# Reading a minibinder interface on a DNA polymerase V subunit

A tryptophan stands out at this site, set among hydrophobic strand residues with charged side chains around them. It belongs to our target, the autoproteolytic subunit of translesion error-prone DNA polymerase V from Nitrospinaceae.

Target sequence: MSADLELKNSDGRPALVAVEPELSAGSWPVFASNVSAGFPSPADDYIESRIDLNEHLIQHKEATFFLRVQGDSMTGMGILNDDLLVVDRSLPVETGNIVIAAIDGEFTVKQLLIRQGTRILKAAHPAYRDIVIDPEGDLEIWGVVRWAIHKLWP

Starting binder, a helical design of 93 residues: MVEELVDFAERLVEAVKSGKTDIPLLGFFLAVVMQVYIFMLDDGEISEEEFNELREALRSYLKRYLEEEDFRQAFSFIERMSRKLRKRLERER

The predicted pose of the binder on its target:
Amino acid sequence: MSADLELKNSDGRPALVAVEPELSAGSWPVFASNVSAGFPSPADDYIESRIDLNEHLIQHKEATFFLRVQGDSMTGMGILNDDLLVVDRSLPVETGNIVIAAIDGEFTVKQLLIRQGTRILKAAHPAYRDIVIDPEGDLEIWGVVRWAIHKLWP
Amino acid sequence: MVEELVDFAERLVEAVKSGKTDIPLLGFFLAVVMQVYIFMLDDGEISEEEFNELREALRSYLKRYLEEEDFRQAFSFIERMSRKLRKRLERER
Repeated sequence: MSADLELKNSDGRPALVAVEPELSAGSWPVFASNVSAGFPSPADDYIESRIDLNEHLIQHKEATFFLRVQGDSMTGMGILNDDLLVVDRSLPVETGNIVIAAIDGEFTVKQLLIRQGTRILKAAHPAYRDIVIDPEGDLEIWGVVRWAIHKLWP
Repeated sequence: MVEELVDFAERLVEAVKSGKTDIPLLGFFLAVVMQVYIFMLDDGEISEEEFNELREALRSYLKRYLEEEDFRQAFSFIERMSRKLRKRLERER
């Protein structure tokens, strides 16, 4: 599915949704040894496997959609502003999962914690407070976030 | 603004008809877009009249190009999320 969409976070800034273009499947080499953060290793001669990024990132094609993050409420979990999230609607929701949730009319990305039947939406940033969900509260989970893809080149 | 909203709705409807997405997800994406307009309304960047024009344009487009069952499912969700958000923003004033 291709859709351009802005997802607002708690500061009201929209997030851009990446358009899923029609791309040919491709596979790319994965090297056998790790590259240390210090000195690069010349491991080009040791291809361990090949990767198709569509297959790697997308487990359930028809249940997967993409959102772009706007804001910083989840930086403590490695989800940064402008990240592309890969969201899977078919996965069972479990405690500890990072989810796309609708609560009190707002869509958000948070960590879902379930403690003794109590549901908590937890941010990963000290400026944000946890949201404890009332037992009768209206919480809708739209999917489990599987990947956050962060672009390091501007 | 109305043109951009209707263009986006068109792409989502086409995606539903081609099997690339479904009605619940179409409703989700459009509800998120309407949320942007609700924040603009709350900030005074658009008027109630302008918001109602956006809402009616979306309603009219979806009613025309979706089957009745699908229209009810999608638009009722969009309206429910919009009402909840507007109520919350009124409480916080």

Every structure and binding outcome here is computed rather than measured.

At the start, binder helix 2 lays F28 against target F65, L67, I100, F107 and W142, while helix 4 pairs basic side chains with target acids. Each variant mutates the incumbent, meaning the best binder so far.

## 1. T21R

Binder T21 sits in a loop and makes no lasting contact with the target. Does T21R improve complementarity at the interface?

Prediction: Yes, modelled binding improves.

R21 forms a salt bridge with target E20 and a hydrogen bond to the backbone of target T64, and binder F8 gains contact with target A18. Arginine probably helps by reaching partners that threonine cannot. This variant becomes the incumbent.

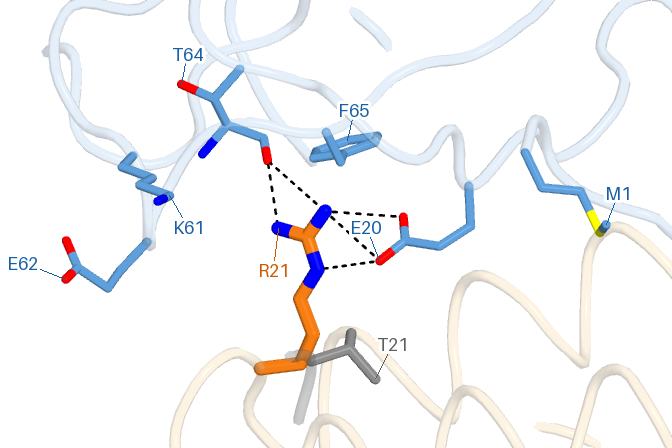
T21R, with the old side chain gray, the new one orange and target residues, including E20 and T64, blue. Only one of the repeated predictions is pictured each time, with dashes for its possible hydrogen bonds; only those that persist from model to model count as bonds in the text.

## 2. F77Y

On helix 4, binder F77 rests against target F107 and W142. Does the F77Y variant outperform the incumbent at binding?

Prediction: Yes, it is expected to outperform.

Y77 keeps both aromatic contacts, adds packing against target E140, and hydrogen-bonds to E140 and W142. The likely benefit is a hydroxyl that finds polar partners at no cost to ring packing. F77Y is carried forward.

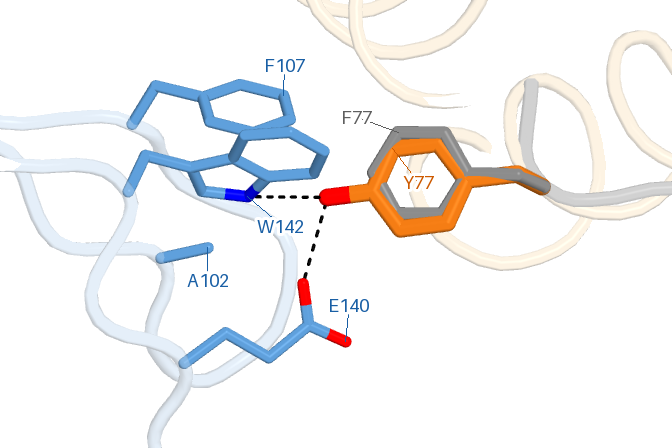
F77Y beside target A102, F107, E140 and W142.

## 3. R21T

Binder R21 links its loop to target E20 and the T64 backbone. How would the reversion R21T change engagement with the target?

Prediction: It weakens computed engagement.

Both links vanish and the binder shifts. Binder V36 leaves target L7, and binder F39 leaves target R13 and E106, although binder L25 and F29 pick up target W142 and L16, respectively. This suggests that arginine helps position the whole binder. R21 stays.

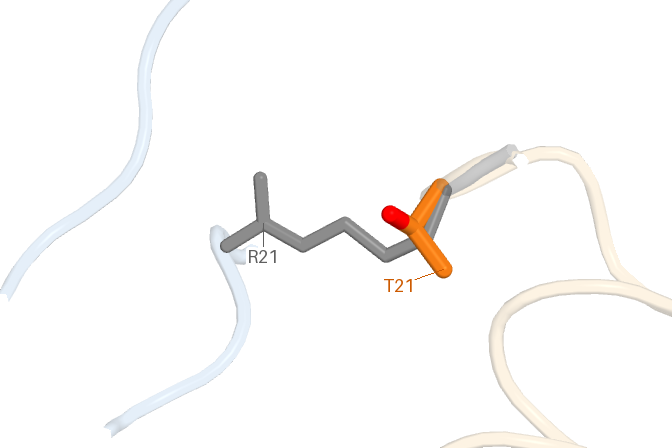
R21T, with the old binder overlaid on the new pose and no target residue near enough to draw.

## 4. V36F

Binder V36, on helix 2, touches target L7. Is the effect of V36F on affinity enhancing, neutral or detrimental?

Prediction: Neutral, with about the same modelled affinity.

F36 spreads over target L7, K8, N9, A15 and Q70, while binder F29 loses target L67. Much of the added surface is polar and may offer a phenyl ring little reward. The incumbent stands.

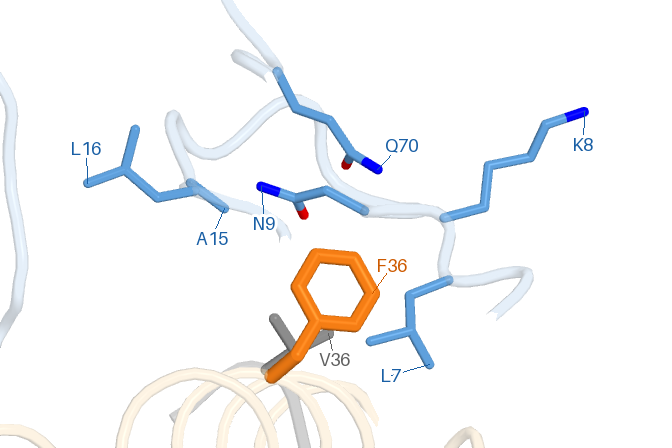
V36F among target L7, K8, N9, A15, L16 and Q70.

## 5. V36Q

Binder V36 offers target L7 a small nonpolar side chain, whereas glutamine is longer and ends in an amide. Does V36Q improve complementarity?

Prediction: Yes, computed binding improves.

Q36 still touches L7 and hydrogen-bonds to the backbone of target L16. Binder P24 also gains target W142, and binder K84 gains target G105. Since phenylalanine's bulk brings no clear gain, the hydrogen bond is the likelier explanation. The incumbent is now T21R/V36Q/F77Y.

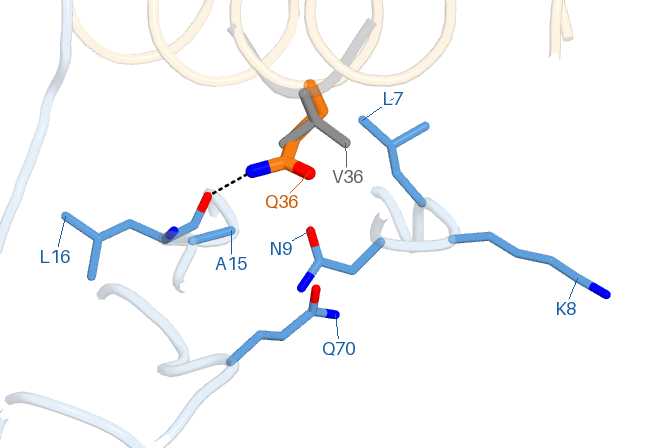
V36Q with nearby target residues, including L7 and L16.

## 6. D43H

Further along helix 2, binder D43 lies against target S10 and forms a salt bridge with target R13. Does the D43H variant outperform the incumbent?

Prediction: No, it is expected to underperform by a wide margin.

H43 only grazes target D11. On helix 1, binder F8 loses target D4 and L5, and binder R11 loses target A3. Removing the negative charge plausibly loosens the hold on the target's N-terminal stretch. D43 stays.

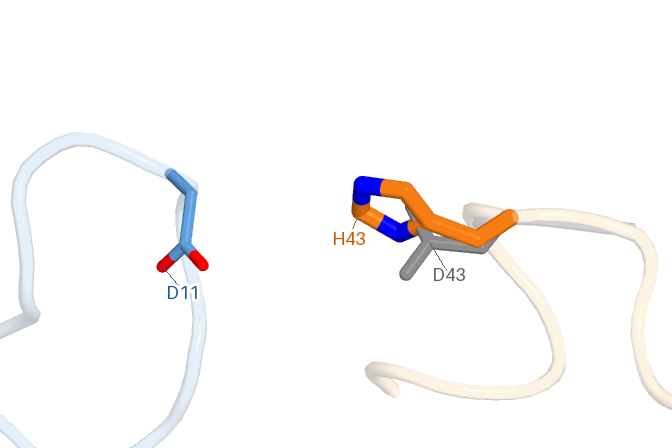
D43H near target D11, with the old binder overlaid on the new pose.

## 7. D7E

Binder D7, on helix 1, has no consistent target partner. How would D7E change engagement?

Prediction: It leaves modelled engagement essentially unchanged.

The longer acid finds no partner either, which probably explains the result. Binder F8 loses target D4 at little apparent cost. The mutation is not kept.

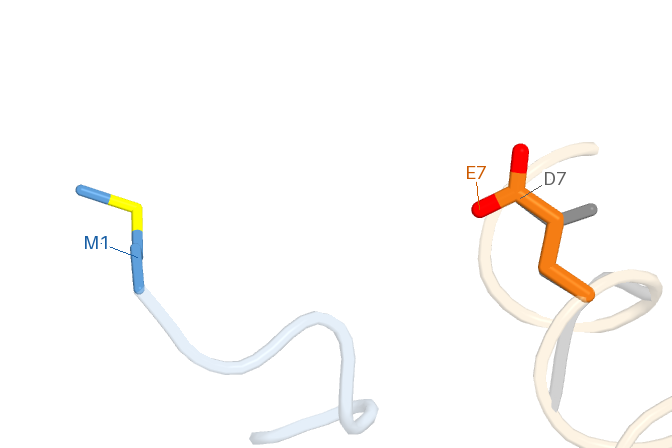
D7E near target M1.

## 8. L12V

Binder L12, also on helix 1, leans on target E20. How should we classify the effect of L12V on affinity: enhancing, neutral or detrimental?

Prediction: Detrimental to computed affinity.

The shorter valine makes no stable target contact. Binder R21 loses its bonds to target E20 and T64, and binder P24 leaves target W142, though binder K20 gains target E62. Leucine may therefore support the arrangement that R21 depends on. L12 stays.

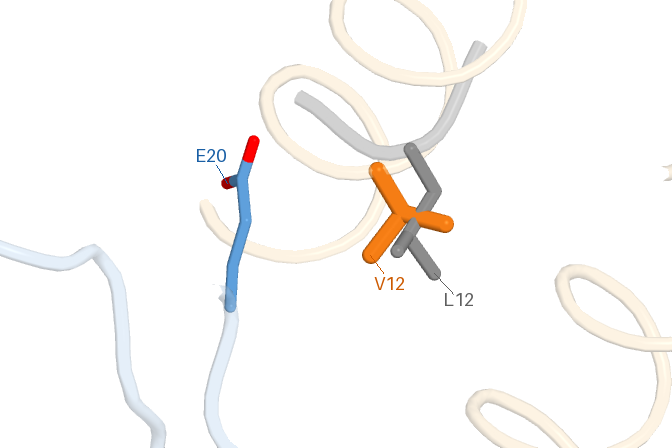
L12V beside target E20.

## 9. R21T

With Q36 now in the binder, its R21 still bonds to target E20 and the T64 backbone. Does R21T improve complementarity in this background?

Prediction: No, modelled binding worsens greatly.

Threonine again holds neither partner, and the pose moves. This time binder F8 and R11 lose contacts along target A3, D4 and L5. The distant losses differ between the two reversions, but both point to R21 as an anchor. The incumbent stands.

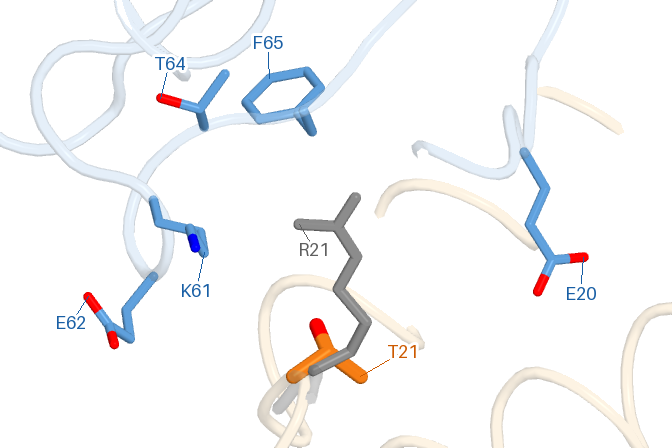
R21T with target E20, K61, E62, T64 and F65.

## 10. Y77W

Binder Y77 nestles against target F107, E140 and W142, hydrogen-bonding to the latter two. Does the Y77W variant outperform the incumbent?

Prediction: No, its expected binding is far weaker.

W77 keeps the aromatic neighbors but loses the hydrogen bonds. Binder R80 also loses its salt bridge to target E140, and binder K84 leaves target G105. Like phenylalanine, tryptophan lacks the hydroxyl, and its bulk may disturb nearby side chains. Y77 stays.

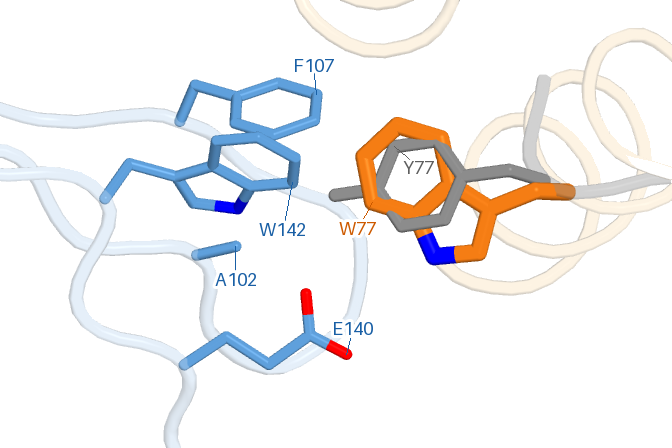
Y77W beside target A102, F107, E140 and W142.

## 11. R88H

On helix 4, binder R88 touches target D104 and E106, forming a salt bridge with E106. How would R88H change engagement?

Prediction: Computed engagement stays about the same.

H88 retains D104 but gives up the salt bridge, while binder L85 gains contact with E106. Either the bridge contributes little or the new packing offsets its loss. The incumbent keeps R88.

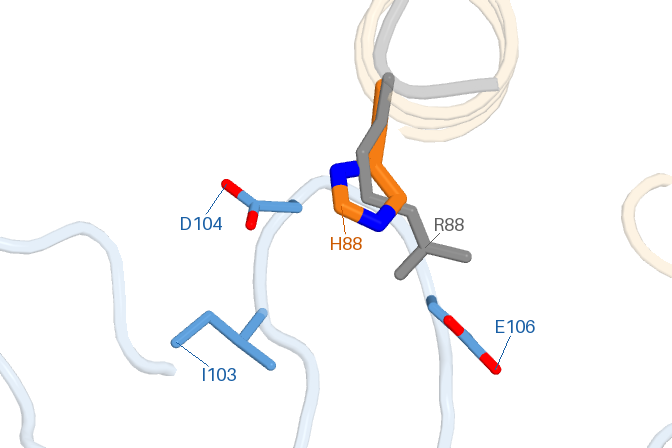
R88H near target I103, D104 and E106.

## 12. R88N

Now a small, uncharged amide replaces binder R88, the partner of target D104 and E106. Is R88N enhancing, neutral or detrimental for affinity?

Prediction: Neutral, with little change in expected affinity.

N88 touches only D104, and binder R91 loses its salt bridge to that residue. Binder L85 again gains E106, and binder R11 hydrogen-bonds to the backbone of target E20. Both replacements suggest that position 88 can do without a positive charge. The incumbent stands.

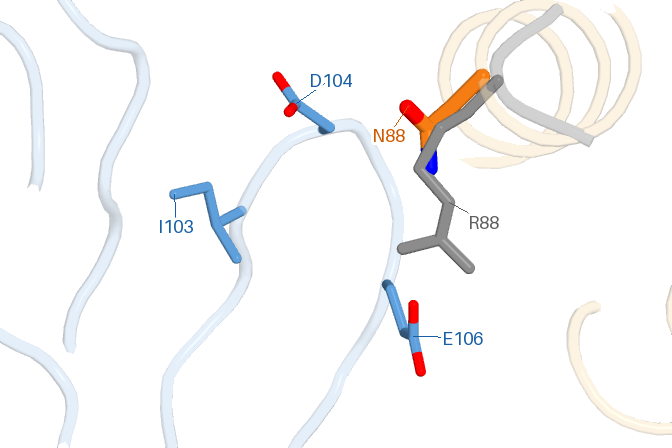
R88N near target I103, D104 and E106.

## 13. R91L

Near the end of helix 4, binder R91 forms a salt bridge with target D104. Does R91L improve complementarity?

Prediction: No, modelled binding is about the same.

L91 finds no lasting partner, and binder R88 also loses D104. A charge pair at a helix end may be too exposed to water to contribute much. R91L is not carried forward.

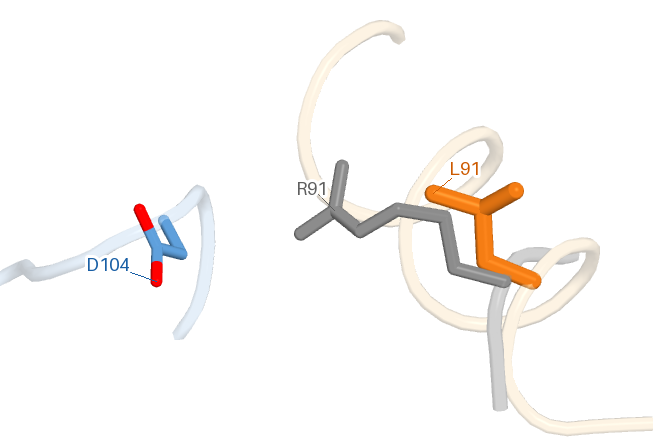
R91L beside target D104.

## 14. E45D

Binder E45, in a loop, just brushes target S10. Does the E45D variant outperform the incumbent?

Prediction: No, they are expected to perform alike.

D45 has no regular target contact, and binder F8 and K84 lose target D4 and G105, respectively. Shortening so peripheral a side chain presumably sacrifices little. E45 stays.

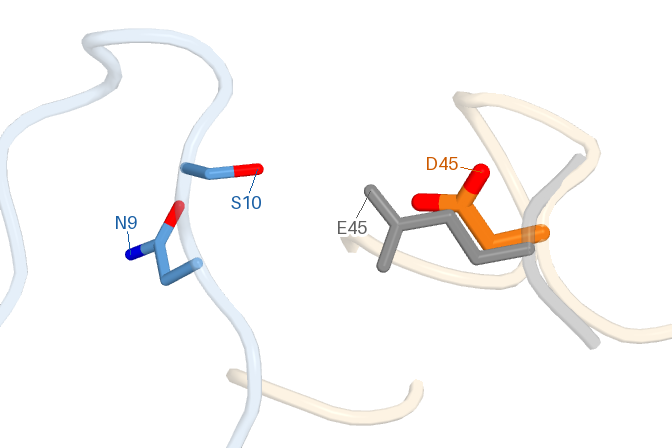
E45D near target N9 and S10.

## 15. L25E

Binder L25, on helix 2, sits against target F65 and R89. How would L25E change engagement?

Prediction: It weakens modelled engagement.

E25 gains a salt bridge with R89 but loses F65. The bridge probably cannot repay the lost hydrophobic packing and the cost of placing a charge beside an aromatic surface. L25 stays.

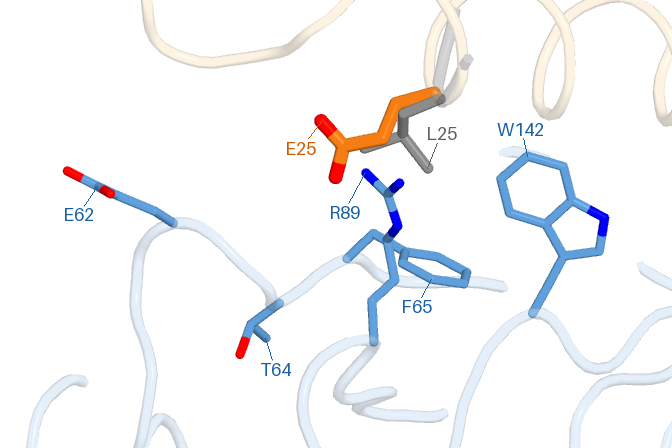
L25E among target E62, T64, F65, R89 and W142.

## What this target wants

The best design overall is T21R/V36Q/F77Y, predicted to bind far better than the start, with a confidently modelled interface.

Final sequence: MVEELVDFAERLVEAVKSGKRDIPLLGFFLAVVMQQYIFMLDDGEISEEEFNELREALRSYLKRYLEEEDFRQAFSYIERMSRKLRKRLERER

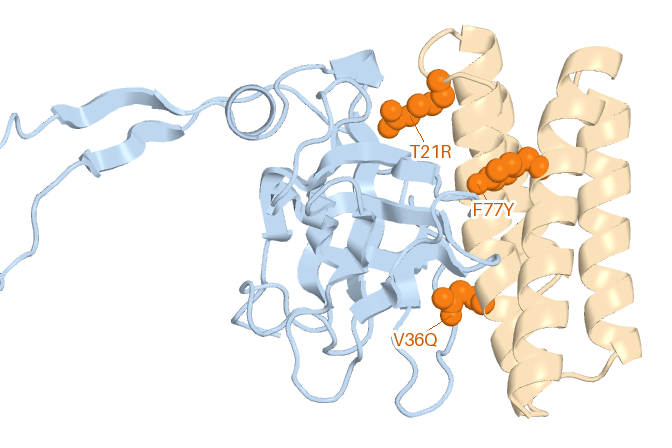
The final complex, with the target pale blue, the binder pale orange and the T21R/V36Q/F77Y side chains as orange spheres.

The predictions favor a hydrophobic center on target F65, F107 and W142. Binder P24, L25, F28, F29, A31, V32 and M81 cover it, although only L25 is tested here.

Around that center, they favor binder side chains that reach specific polar partners: arginine at 21 for target E20 and the T64 backbone, glutamine at 36 for the target L16 backbone, aspartate at 43 for target R13, and tyrosine at 77 for target E140 and W142. Leucine at binder position 12 appears to support the arginine.

They disfavor threonine at binder position 21, valine at 12, glutamate at 25, histidine at 43 and tryptophan at 77, while the mutations tried at 7, 45, 88 and 91 matter little. A larger footprint or an extra salt bridge does not by itself improve predicted binding. The favored mutations add polar bonds while keeping whatever packing the position already supplies.